# Editing a nanobody against a Shewanella DUF3293 domain-containing protein

Target, the DUF3293 domain-containing protein: MDVGFNQLWQHYQNSCFLLTQCLNPPCSFAIITASNPLGTILSTSQNRLRDKQLQRDIHQSGCAYRALVGASLDLQHMEKSWAIYMDQQTAYQLAHKYQQNAFYFVEEGNIQLLPCHCDAQPVQMGPFEQFVRIVEELPEIHD

Starting nanobody, numbered sequentially along the chain: QVQLQESGGGLVQAGGSLRLSCAASGNTSSLPVMGWYRQAPGKEREFVAAISWNGITLYADSVKGRFTISRDNAKNTVYLQMNSLKPEDTAVYYCASPGLAYWGQGTQVTVSS

All structures and binding effects here were predicted by computation, not measured in experiments.

## The binder's loops around target L75 and Q130

Round 1 made two edits to the starting design, the initial baseline: S30I and P98N. Binder S30, in CDR1, had rested against target P139, and P98, in CDR3, against target L75 and M78. The pair was strongly disfavored by the calculation, and no reliable pose emerged. Losing proline's rigidity and nonpolar surface may have hurt, but the two effects could not be separated.

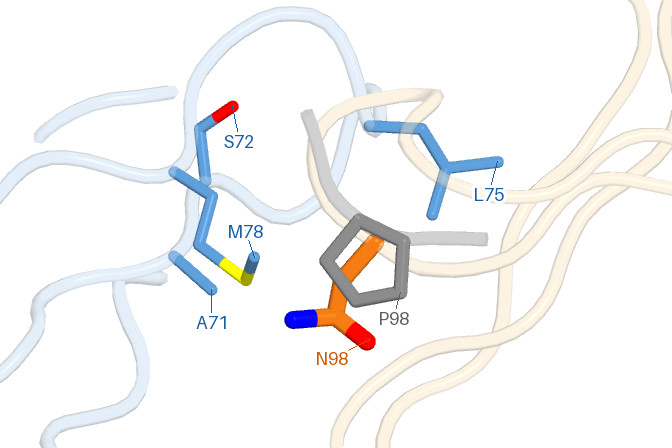
P98N, overlaid on the baseline pose near target L75 and M78, with the old side chain gray, the new one orange and target residues blue. Only one of the repeated predictions is pictured each time, with dashes for its possible hydrogen bonds; the text follows the consensus of the predictions, so the two can differ.

Round 2 tried V33I in CDR1, where valine touched target C16, L73 and L75. Predicted affinity was essentially unchanged, so the baseline stayed. Isoleucine kept those contacts and reached A71, while binder P32 gained target R133. The extra carbon apparently fitted without adding much.

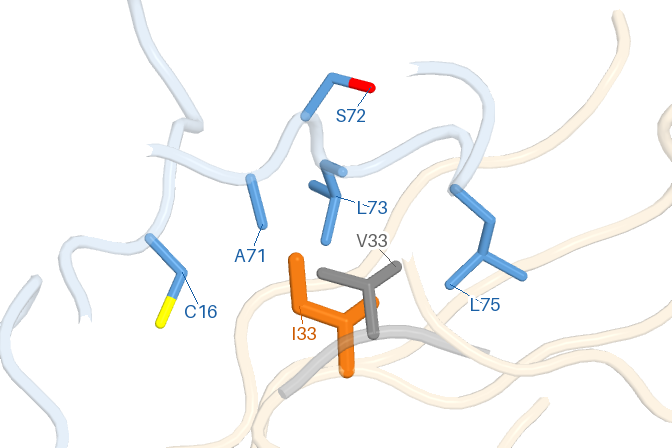
V33I among target C16, A71, L73 and L75.

In round 3, L58T changed a CDR2 leucine lying against target L73 and D74. Predicted affinity fell sharply. The complex could not be modelled with confidence, perhaps because the shorter, more polar threonine covered L73 poorly.

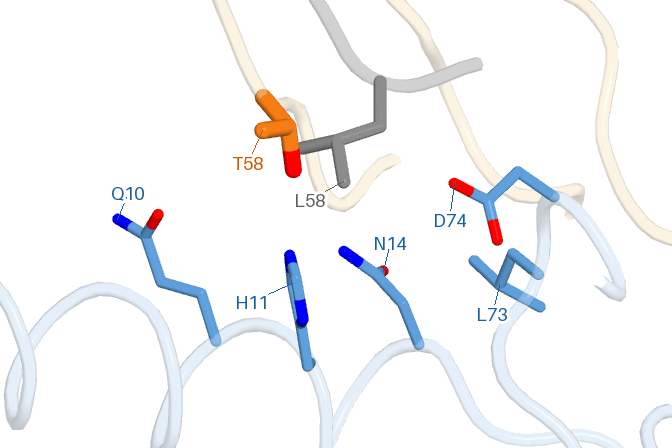
L58T beside target L73 and D74.

Round 4 combined S30L, again next to target P139, with G99Q in CDR3, where glycine formed a backbone-to-backbone hydrogen bond with target L75. The variant was a far poorer predicted binder, with no dependable pose. Backbones this close may leave little room for a side chain, although S30L could also have been responsible.

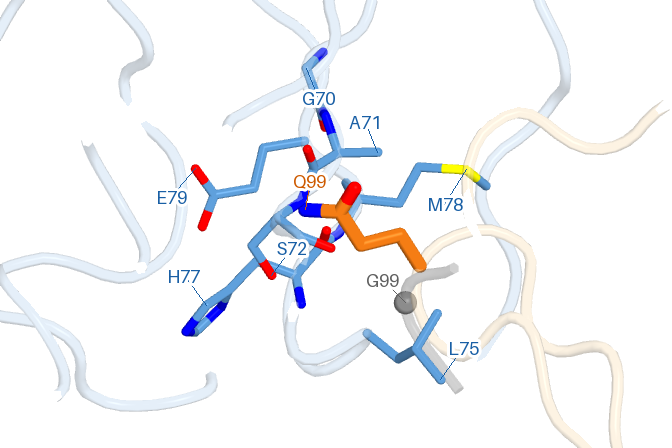
G99Q superposed on the baseline pose near target L75, H77 and M78.

Round 5 tested N54S. This CDR2 asparagine hydrogen-bonded to the backbone of target Q130. The edit was predicted to diminish binding greatly and left the binder's placement uncertain. Serine can also form hydrogen bonds, but it may have been too short to make this one.

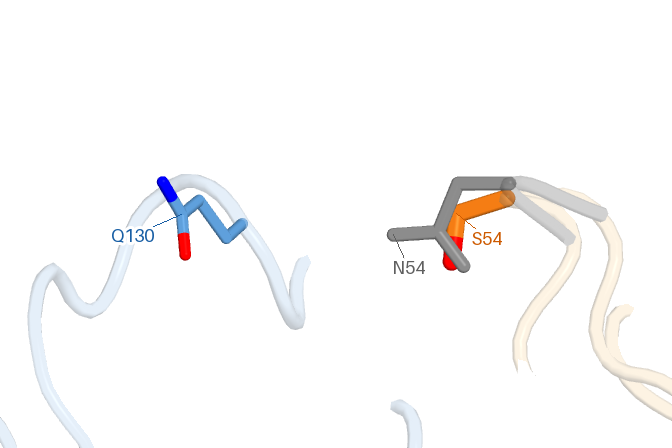
N54S placed on the baseline pose beside target Q130.

## The target's C16 patch and C-terminal tail

Round 6 introduced P32V in CDR1, where proline touched target L18. The modelled interface improved, and the variant became the baseline. Valine contacted target C16 and R133 as well as L18, though binder P98 lost its contact with L75. A branched nonpolar side chain probably covered this stretch of target strands better than the proline ring.

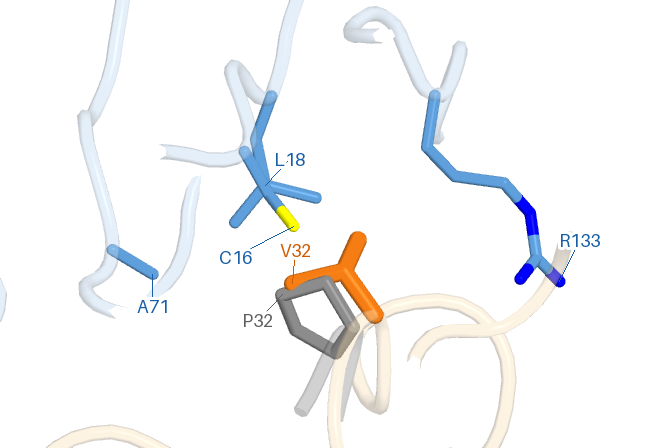
P32V with target C16, L18 and R133.

Round 7 paired V33I with A101Q. In this baseline, V33 touched target L73 and L75, while A101 in CDR3 had no consistent partner. Predicted affinity rose, and both edits were carried forward.

I33 added target C16 and A71. Q101 lay against target M78, I141 and H142 and hydrogen-bonded to the backbone of E140 and H142. Binder P98 also regained L75, and binder R71 was no longer close to the like-charged target R133. Glutamine's reach to the tail was a plausible source of the gain, since V33I alone had been neutral. That test preceded P32V, however, so the credit remained uncertain.

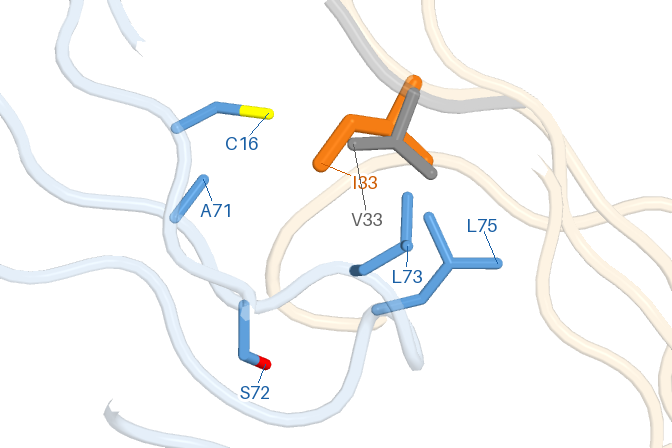
V33I against target C16, A71, L73 and L75.

In round 8, Y102L replaced a CDR3 tyrosine that only grazed target H142. The calculation heavily disfavored it and gave no trustworthy pose. So faint a contact did not explain the loss; the tyrosine may have supported the binder's own loop.

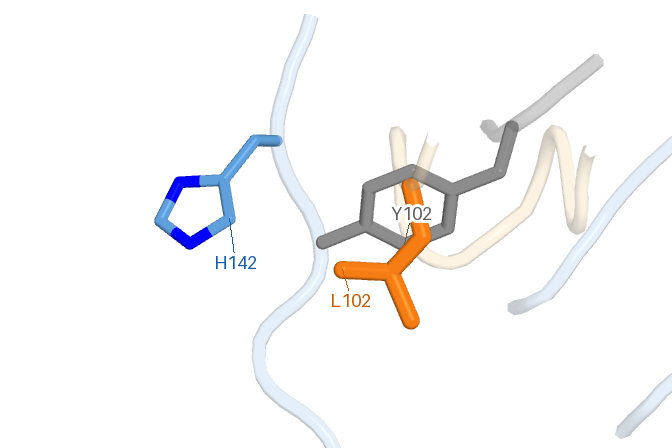
Y102L near target H142.

## The target's A71–L75 segment

Round 9 tried G35M at the end of CDR1, where glycine made only marginal contact with target L75. The modelled interface deteriorated badly, leaving no well-defined pose. The long methionine may have crowded L75 or the binder's own neighboring residues.

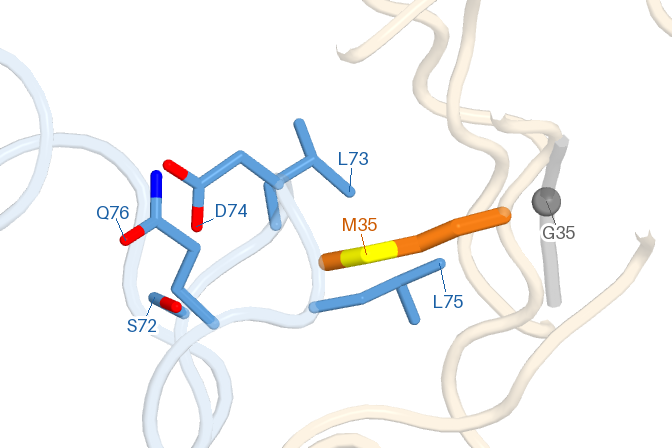
G35M overlaid on the baseline pose near target L73, D74 and L75.

Round 10 made I33F, at the isoleucine nestled among target C16, A71, L73 and L75. A steep fall in predicted affinity followed, and the pose became unreliable. Valine and isoleucine had both fitted, so the rigid aromatic ring was probably too bulky.

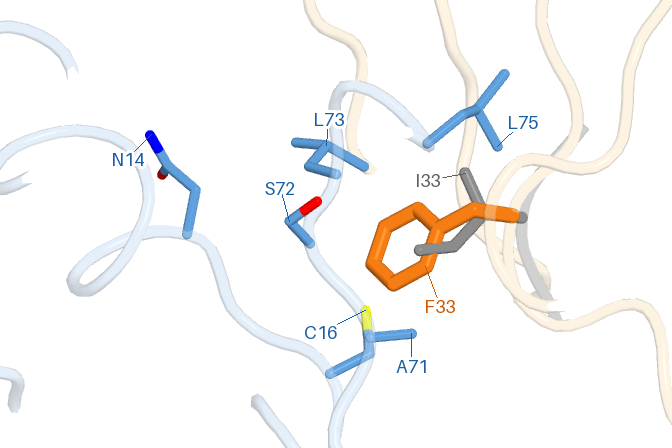
I33F superposed on the baseline pose among target C16, A71, L73 and L75.

## CDR2 and CDR3, from target N14 to Q76

Round 11 tested I56R in CDR2, where isoleucine just brushed target L73 and Q130. The edit was predicted to boost binding and joined the baseline. Arginine hydrogen-bonded to the backbone of target N14 and S15 and lay against N14 and F131. Its long side chain, tipped with hydrogen-bond donors, likely reached backbone oxygens that isoleucine could not use.

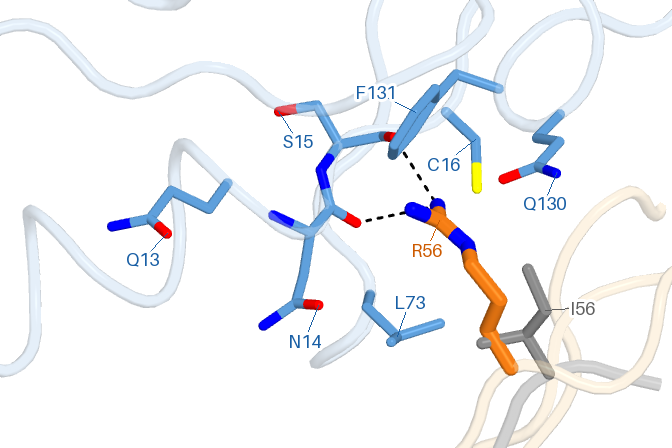
I56R with target N14, S15 and F131.

Round 12 brought together A50V and G99L. Alanine 50 in CDR2 touched target L75, and G99 bonded to the backbone of that same residue. The result was a much poorer predicted binder with no credible pose. Both edits added bulk around L75, and either could have crowded it.

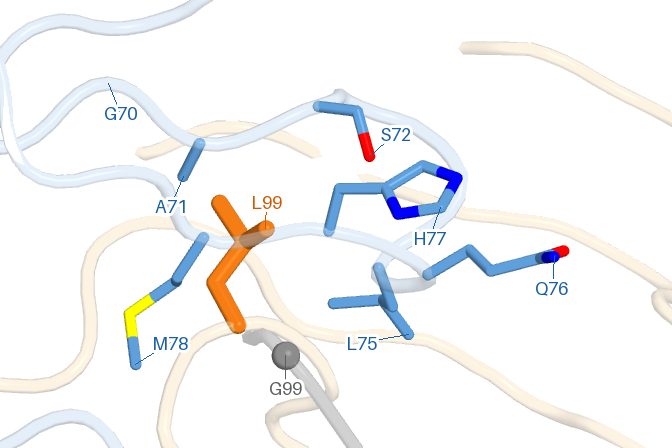
G99L placed on the baseline pose near target L75, H77 and M78.

Round 13 coupled R56E with L100M. R56 had engaged target N14, S15 and F131, while L100 in CDR3 shared a backbone hydrogen bond with target L75 and touched L75 and Q76. The modelled interface deteriorated severely.

E56 touched only L73, consistent with a carboxylate being unable to donate hydrogen bonds to backbone oxygens. M100 kept the backbone bond and the Q76 contact but no longer packed against L75. Either loss could have mattered.

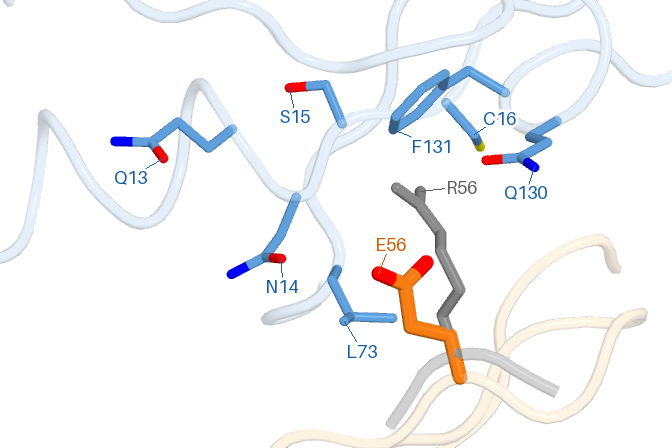
R56E near target N14, S15, L73 and F131.

## The flanks of target L73 and L75

In round 14, G35D accompanied L58R. Binder G35 had skimmed target L75, and L58 had covered target L73 and D74. Predicted affinity dropped drastically, and the model settled on no clear pose. Both edits placed a charge beside a target leucine, and D74 apparently offered arginine no rescue. As each position had already resisted another substitution, neither edit could be singled out.

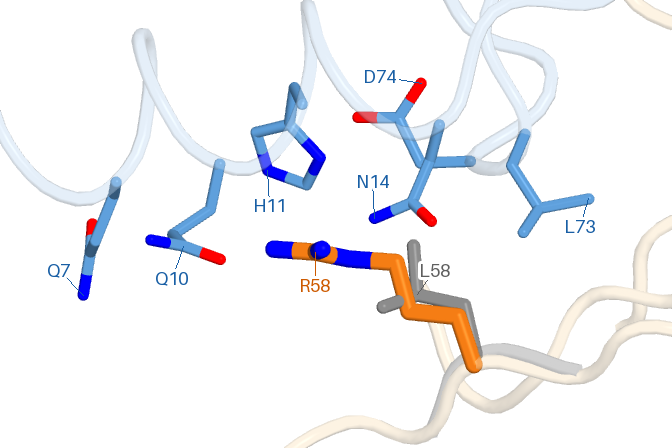
L58R overlaid on the baseline pose beside target L73 and D74.

Round 15 made G99M alone, at the glycine bonded to the backbone of target L75. It was strongly disfavored by the calculation, with no confident placement. This isolated position 99 and agreed with the paired glutamine and leucine variants: the site probably needed glycine's small size or backbone freedom.

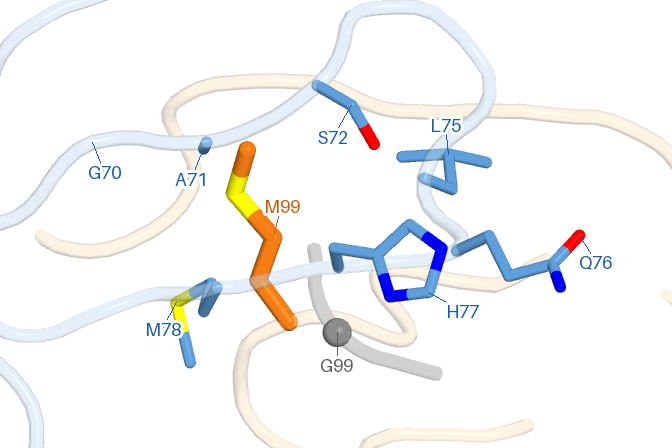
G99M superposed on the baseline pose near target L75, H77 and M78.

Round 16 tried A96Y in CDR3, where alanine had only slight contact with target L75. The edit was predicted to diminish binding severely, and the pose was unresolved. Tyrosine may have overfilled the space beside L75 or disturbed the base of CDR3.

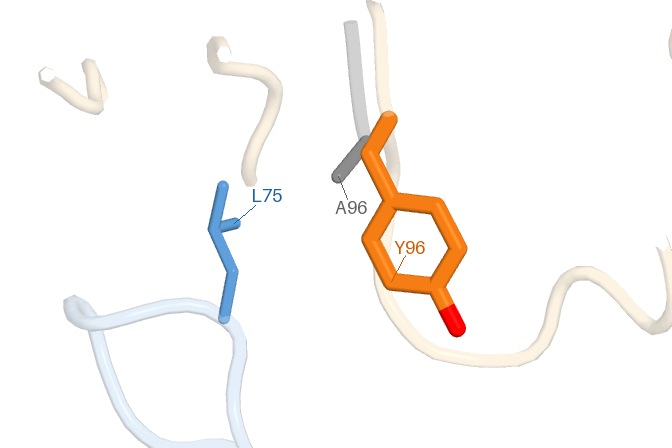
A96Y next to target L75.

## The whole interface

The best design was the baseline from round 11, carrying P32V, V33I, I56R and A101Q. It was a far better predicted binder than the starting nanobody, and its interface was modelled with confidence.

Its sequence: QVQLQESGGGLVQAGGSLRLSCAASGNTSSLVIMGWYRQAPGKEREFVAAISWNGRTLYADSVKGRFTISRDNAKNTVYLQMNSLKPEDTAVYYCASPGLQYWGQGTQVTVSS

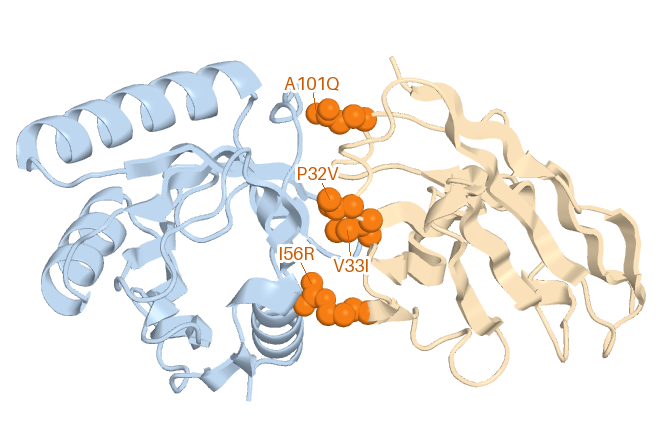
The final complex, with the target pale blue, the binder pale orange and side chains that differ from the start shown as orange spheres.

The predictions favored a snug, largely nonpolar fit around target L73–L75, supplied by binder I33, Y37, F47, A50, L58, P98 and L100. Hydrogen bonds from Y37 to the backbone of target D74, and from the G99 and L100 backbones to that of L75, accompanied this packing. Nearby, binder V32 and W53 covered target C16 and R133, with medium, branched side chains preferred at 32 and 33.

Around that center, the calculations favored polar side chains long enough to reach the target's backbone: N54 to Q130, R56 to N14 and S15, and probably Q101 to E140 and H142. They argued against added bulk at binder 35, 96 and 99, an aromatic ring at 33, a shorter side chain at 54, and the replacements tried for L58 and Y102. The edits at 30, 50, 98 and 100, like R56E, were disfavored only in pairs, so their individual costs remained unknown.